User: How does a binder grip a patch of helix and loop where acidic and basic side chains mingle with nonpolar ones? That is the problem posed by a Rho termination factor N-terminal domain-containing protein from Streptococcus.

The target sequence is: MKKYIKENQVYTVQEGSELETQLIADGFEELAEDAKSELGKLNVKELTALALSHGLEVPEKAKKPEILKLLESNGVTIDE

The starting nanobody is: EVQLVESGGGLVQAGGSLRLSCVASGITISRRYMAWYRQPPGNERDWVATILRTRPIYADSVKGRFTVSRDNAKNTLYLQMNSLEPEDTATYYCWDRRYDIWGQGTLVTVSS

Backbone model:
């Protein structure tokens, strides 16, 4: 099940259904998961690039957990 | 049904520019996590750029030369490629993270 929102209207629909397609066509946007969990879905290259785009220094060959801590410590989210 | 269709590839001389398009159907691209990847001939698929909800992020090798954007009205993701180098030669793919759906790819050849 996925949630879609437009203005004050929220609908829960089956992923891949005709209703989902209709909501998308009507300008509804998917309600995103919590921004913290979405950071964890990025790979090391993506996380490094995100940190650099916020002006953070990333250690060479830093591992994913280290980059995630750096981003979290500096308040960086997917939503910016 | 969700589909992504890339276009805009071709042959270009080094230093030139191309703009790739990825037209989406079955999804609305607004604020979706989507990415561009490329596969050089005989090599593995490599990450190029990701557009997050509003912010694009880039691989180090293309930063400053490539720009990702989206046109929500056309439901289209773009990759503007400038200052192209022979090393940019690859088949370029559009990817949607949520559904793990790839387009068919569009070939870019950069001659020296």
């Amino acid at each position: 099940m996925k949630k879609y929102i437009k203005e004050n209207q929220v609908y829960t629909v089956q992923e891949g259904s005709e209703l989902e397609t209709q909501l998308i066509a009507d300008g509804f946007e998917e309600l995103a998961e919590d921004a913290k969990s979405e950071l964890g879905k990025l790979n090391v290259k993506e996380l490094t690039a995100l940190a650099l785009s916020h002006g953070l220094e990333v250690p060479e060959k830093a591992k994913k957990p280290e980059i995630l801590k750096l981003l979290e410590s500096n308040g960086v989210t997917i939503d910016e | 049904e969700v589909q992504l269709v890339e276009s805009g590839g071709g042959l270009v001389q080094a230093g030139g520019s191309l703009r790739l398009s990825c037209v989406a159907s079955g999804i609305t691209i607004s604020r979706r996590y989507m990415a561009w990847y490329r596969q050089p001939p005989g090599n593995e698929r490599d990450w190029v750029a990701t557009i997050l909800r509003t912010r694009p992020i880039y691989a180090d090798s293309v930063k400053g030369r490539f720009t990702v954007s989206r046109d929500n009205a056309k439901n289209t993701l773009y990759l503007q490629m400038n200052s192209l180098e022979p090393e940019d030669t690859a088949t370029y793919y559009c990817w949607d993270r949520r559904y793990d759906i790839w387009g068919q790819g569009t070939l870019v050849t950069v001659s020296s």

Reply: It has to cover the nonpolar groups without stranding charges away from water or a partner. All structures and binding outcomes here are computed predictions, not measurements. Numbering runs sequentially along each chain, not by an antibody scheme. Replaced residues are the binder's, and the partners they touch are the target's. Each step is compared with the reference, the best design so far.

User: The first step makes S to H at position 30, T to R at 50 and Y to V at 58. S30 has no steady partner, T50 hydrogen-bonds to target E46, and Y58 grazes A49. Is affinity likely to rise or fall?

Reply: It likely falls, and no reliable pose emerges. Arginine may be too long for the spot beside E46, but the three replacements cannot be separated.

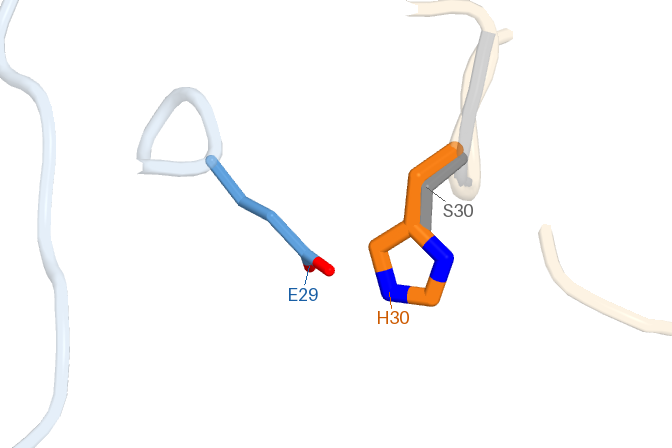
S to H at position 30, overlaid on the reference pose near E29; close-ups show old side chains gray, new ones orange and target residues blue. Here and below, any dashes link polar atoms that lie close in one sampled model; the discussion ignores those that don't recur across predictions.

User: Would you expect S to R at position 30, that uncommitted CDR1 serine, to loosen the hold?

Reply: No, the predicted hold is about the same. The arginine only brushes target K2, I24 and E30, probably too lightly to matter.

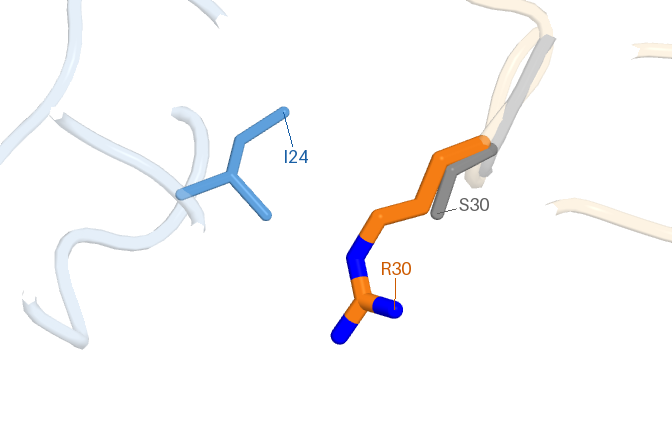
S to R at position 30 near target I24, with the reference overlaid on the new pose.

User: R97 in CDR3 hydrogen-bonds to the backbone of target K41, rests on L42 and forms a salt bridge with E46. Is R to M at position 97 likely to strengthen binding?

Reply: No, it probably weakens it, and the placement becomes uncertain. Methionine is long but lacks the charge and hydrogen-bond donors those polar contacts need.

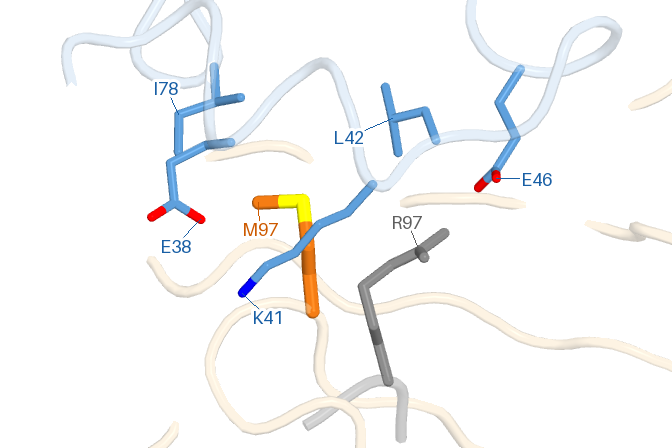
R to M at position 97, with target K41, L42 and E46.

User: Take R to K at position 31, T to N at 50 and L to S at 52. R31 pairs with target D79, T50 bonds to E46, and L52 lies against L42 and I78. Enhancing or reducing?

Reply: Expected to reduce affinity, with no dependable pose. Losing leucine's nonpolar surface is one plausible cause among the three.

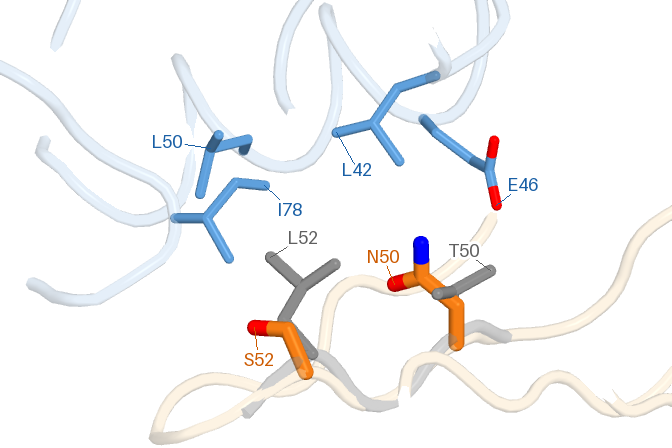
L to S at position 52 and T to N at 50, overlaid on the reference pose by target L42, E46 and I78.

User: Does L to N at position 52 alone, on that L42 and I78 patch, make a worse binder than the reference?

Reply: Yes, it is predicted to bind worse. Its pose is unresolved, but a polar amide presumably makes a poor cover for two hydrocarbon side chains.

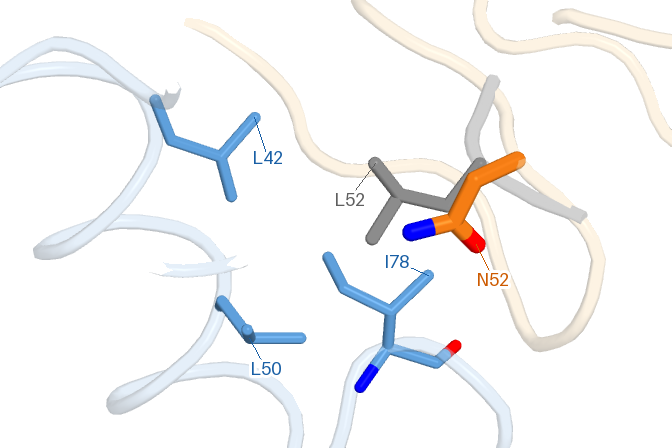
L to N at position 52, overlaid on the reference pose by target L42, L50 and I78.

User: Any benefit from S to L at position 30, T to V at 50 and Y to G at 58? Of the old residues, only T50 has a firm partner, target E46.

Reply: None; the set is a predicted liability and yields no trustworthy pose. Valine mimics threonine's shape without the hydroxyl that bonds to E46, which may contribute.

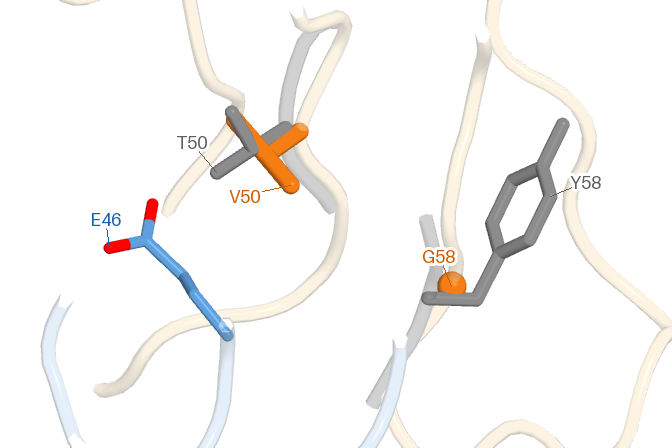
T to V at position 50 and Y to G at 58, overlaid on the reference pose with target E46.

User: Assess S to R at position 30, R to K at 31 and Y to F at 99. S30 is free, R31 pairs with target D79, and Y99 skims E15.

Reply: Affinity probably holds, though the pose is doubtful. Lysine keeps the charge and phenylalanine the ring, so little may change chemically.

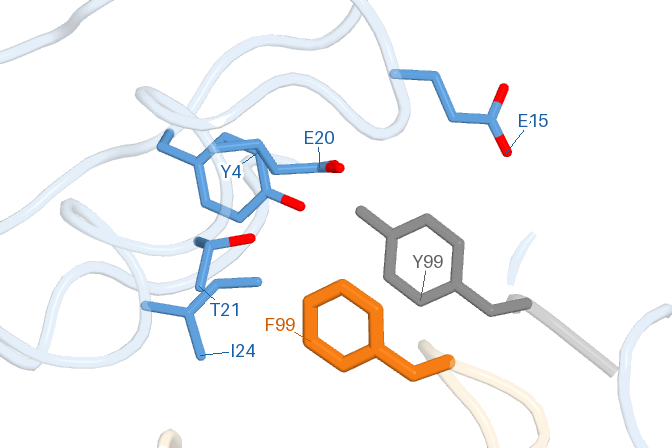
Y to F at position 99, with target Y4, E15 and I24.

User: Y33 leans on target E38 and I78, T54 barely reaches D79, and I57 covers E46, A49 and L50. Would Y to L at position 33, T to R at 54 and I to A at 57 loosen the hold?

Reply: Yes, it is predicted to loosen, with no settled pose. Alanine could leave the helix poorly covered, but no replacement is isolated.

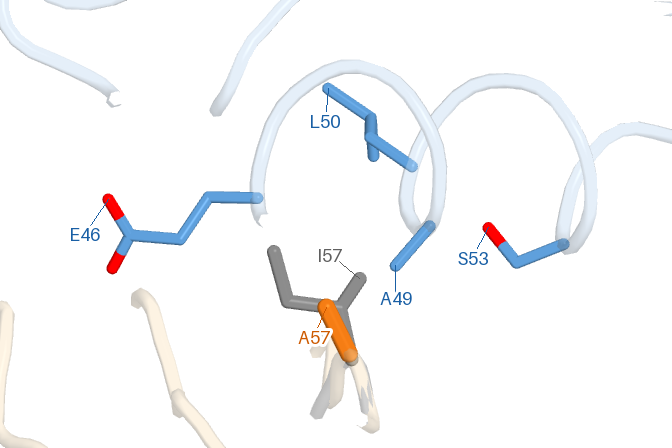
I to A at position 57, overlaid on the reference pose by target E46, A49 and L50.

User: Is R to F at position 97, where arginine meets target K41, L42 and E46, likely to strengthen binding?

Reply: No, it probably weakens it, and the pose is again unclear. Together with methionine, this suggests that nonpolar bulk cannot substitute for a charged donor.

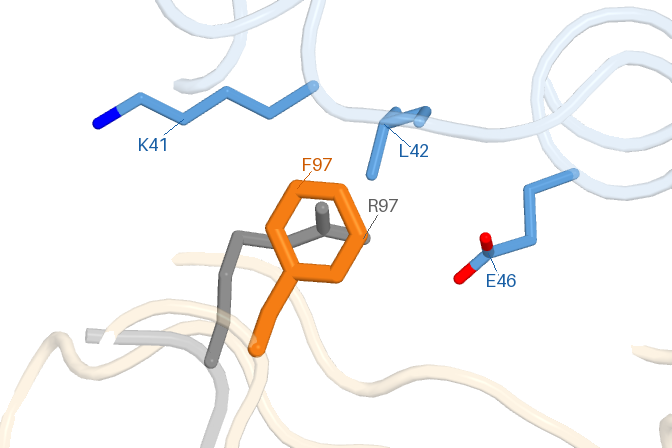
R to F at position 97, with target K41, L42 and E46.

User: Next come R to G at position 31, R to K at 53 and Y to T at 99. Both arginines pair with target D79, R53 also touches A32 and I78, and Y99 skims E15. Enhancing or reducing?

Reply: Expected to be neither. The pose shifts: G31 and T99 lack steady partners, K53 bonds to the target's E30 backbone, and binder Y37 bonds to target N43. Some CDR2 packing is lost, so gains and losses may cancel.

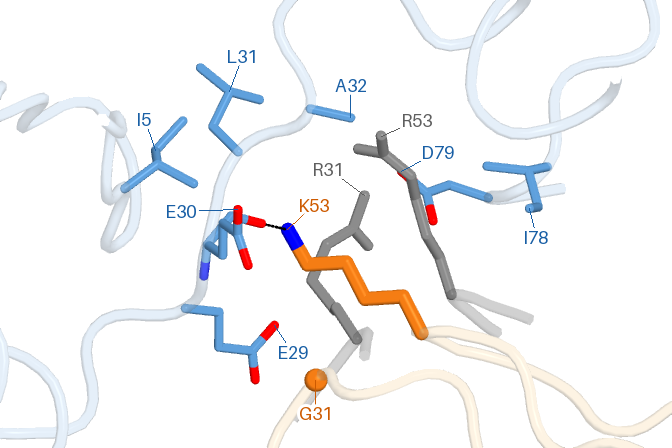
R to K at position 53 and R to G at 31, with target E30, A32, I78 and D79.

User: Y58 only grazes target A49. Is the binder worse after Y to S at position 58?

Reply: No, it is predicted to bind about the same, albeit in an uncertain pose. The ring seems dispensable, which shifts suspicion toward position 50 in the first and sixth steps.

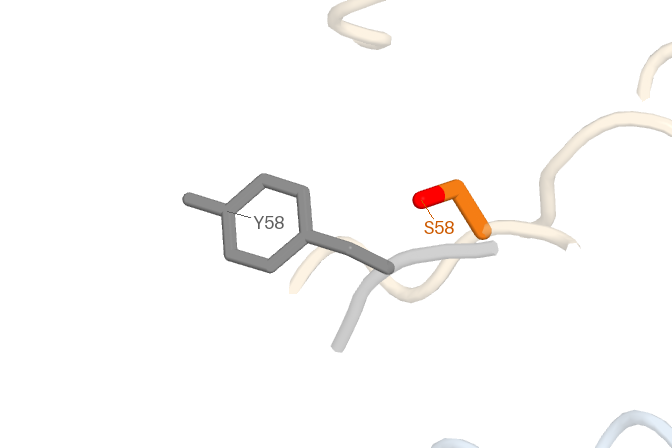
Y to S at position 58, with no target residue near enough to draw.

User: Any benefit from L to I at position 52, against target L42 and I78?

Reply: Yes, a predicted benefit, and this becomes the reference. I52 keeps both partners and adds E38. Binder Y33 leaves E38 and I78 for K41, L42 and a hydrogen bond to E46. Branching nearer the backbone may fit better while keeping the nonpolar character that asparagine lacks.

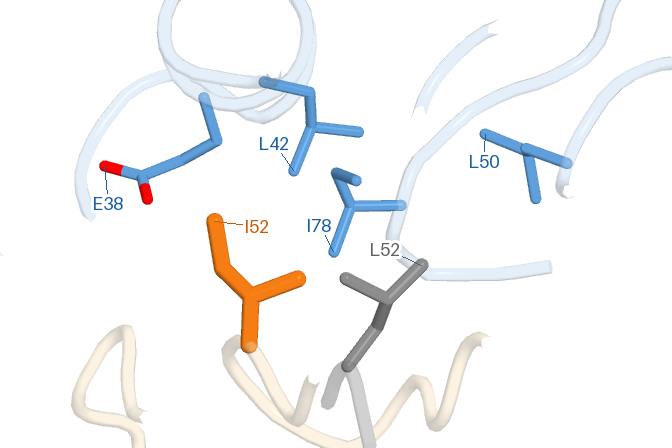
L to I at position 52, with target E38, L42 and I78.

User: R55 now touches target L50, I78 and E80 and bonds to the backbone of T77, I78 and E80. Assess R to Q at position 55.

Reply: It likely gains a great deal of affinity, and is carried forward. Q55 nestles against I78 and D79 and bonds to the D79 backbone. Binder R31 and R53 now form salt bridges with E80, and R53 releases D79. A shorter, neutral side chain may let the target's tail settle among those arginines.

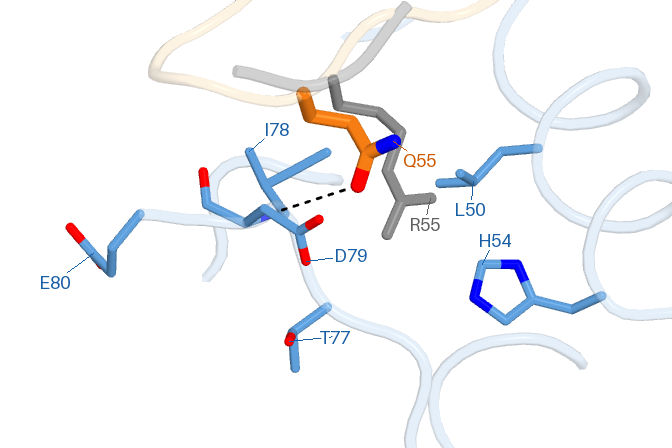
R to Q at position 55, with target L50, I78, D79 and E80.

User: Would G to N at position 26, S to R at 30 and Y to E at 33 loosen the hold? G26 brushes target E15 and G16, and S30 brushes E30. Y33 packs against K41, L42 and E46, bonding to E46 and the K41 backbone.

Reply: Yes, the modelled hold loosens. N26 finds no steady partner and R30 pairs with E29, while E33 barely meets the target. Salt bridges form with target K45 and E46, but binder R31 and Q55 lose their bonds to the tail's backbone. An acid near target E38 and E46 may be unwelcome, though it is not tested alone.

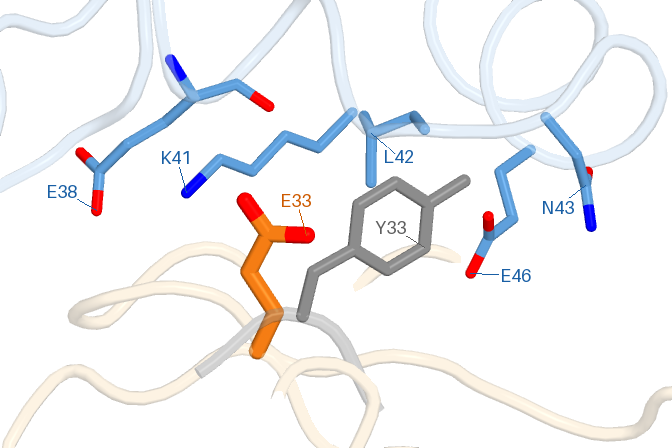
Y to E at position 33, with target E38, K41, L42 and E46.

User: Consider I to L at position 52, Q to G at 55 and R to F at 97. I52 touches target E38, L42 and I78, Q55 holds I78 and D79, and R97 rests on K41. Is the set predicted to strengthen binding?

Reply: No, predicted binding is far weaker, with no credible pose. The set undoes one favorable replacement, strips away another and repeats an unfavorable one, so all may contribute.

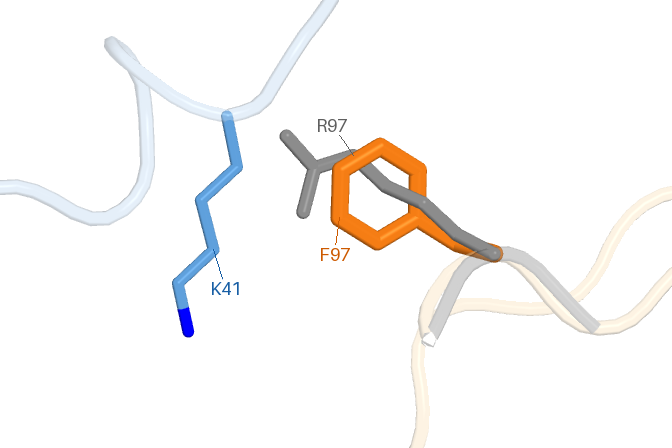
R to F at position 97, overlaid on the reference pose by target K41.

User: I57 spans target L42, E46, A49 and L50. Is I to T at position 57 enhancing or reducing?

Reply: Expected to be strongly reducing, and the pose is ill-defined. Threonine is also branched, but smaller and polar, so hydrocarbon coverage of this helix face appears essential.

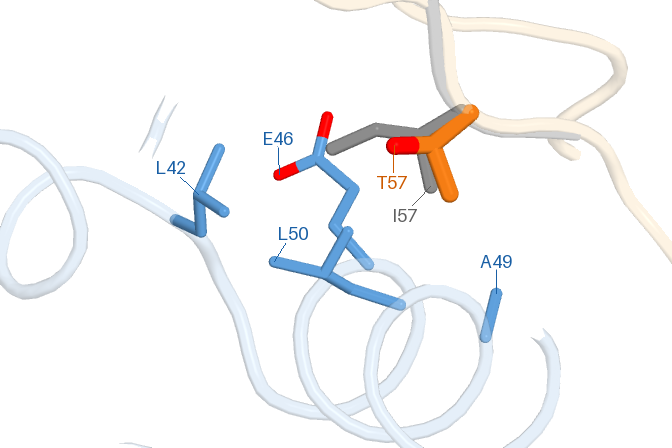
I to T at position 57, overlaid on the reference pose by target L42, E46, A49 and L50.

User: Is the binder worse after Y to L at position 33, R to K at 53 and T to N at 54? Y33 engages target K41, L42 and E46. R53 touches I78 and pairs with E38 and E80, while T54 bonds to the D79 backbone and touches E80.

Reply: No, it is predicted to bind better and becomes the reference. In a shifted pose, L33 packs against K41 and L42 without tyrosine's hydrogen bonds. K53 keeps only the E80 salt bridge, and N54 keeps a backbone bond to D79 while adding one to the E80 backbone. A closer fit to the tail may help, but the credit belongs to the set.

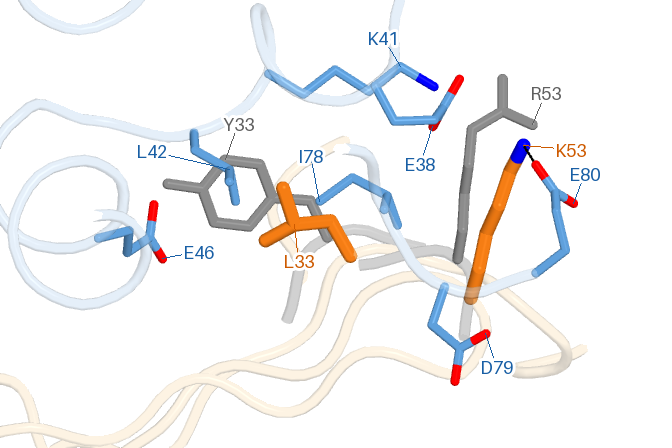
R to K at position 53 and Y to L at 33, with target E38, K41, L42, I78 and E80.

User: R97 now rests on target K41 and bonds to its backbone. Any benefit from R to K at position 97?

Reply: No predicted benefit, no harm, so arginine stays. Lysine keeps the packing without the bond, suggesting that a long, positive side chain suffices here.

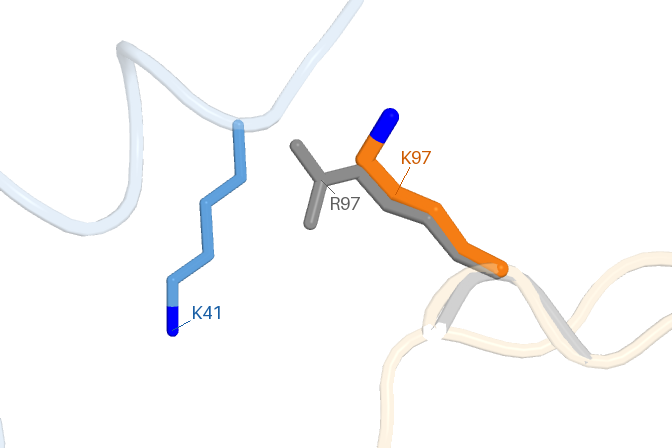
R to K at position 97 near target K41, with the reference overlaid on the new pose.

User: Which design comes out best, and what does this target want?

Reply: The best carries L33, I52, K53, N54 and Q55. It is predicted to bind far better than the start, with a confidently modelled interface.

Its sequence is: EVQLVESGGGLVQAGGSLRLSCVASGITISRRLMAWYRQPPGNERDWVATIIKNQPIYADSVKGRFTVSRDNAKNTLYLQMNSLEPEDTATYYCWDRRYDIWGQGTLVTVSS

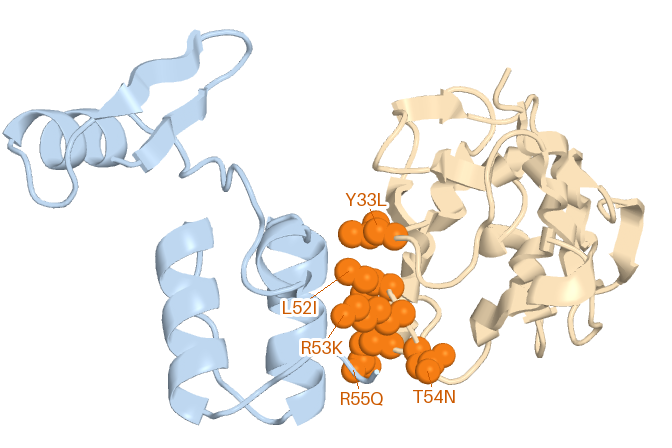
The final complex, target pale blue and binder pale orange, with side chains that differ from the start as orange spheres.

The predictions favor a nonpolar center: binder I52 against target E38 and I78, I57 across L42, A49 and L50, and L33 on K41 and L42. Binder W47 adds packing on the helix, and T50 offers a hydroxyl to target E46. At the target's tail, they favor neutral amides at 54 and 55 for backbone hydrogen bonds, with positive side chains at 31 and 53 for E80, although only Q55 among these is tested alone. Position 97 suits arginine or lysine, while 30 and 58 appear tolerant.

They disfavor polar side chains at 52 and 57, nonpolar ones at 97 and arginine at 55. With less certainty, they also argue against an acid at 33 and against replacing T50.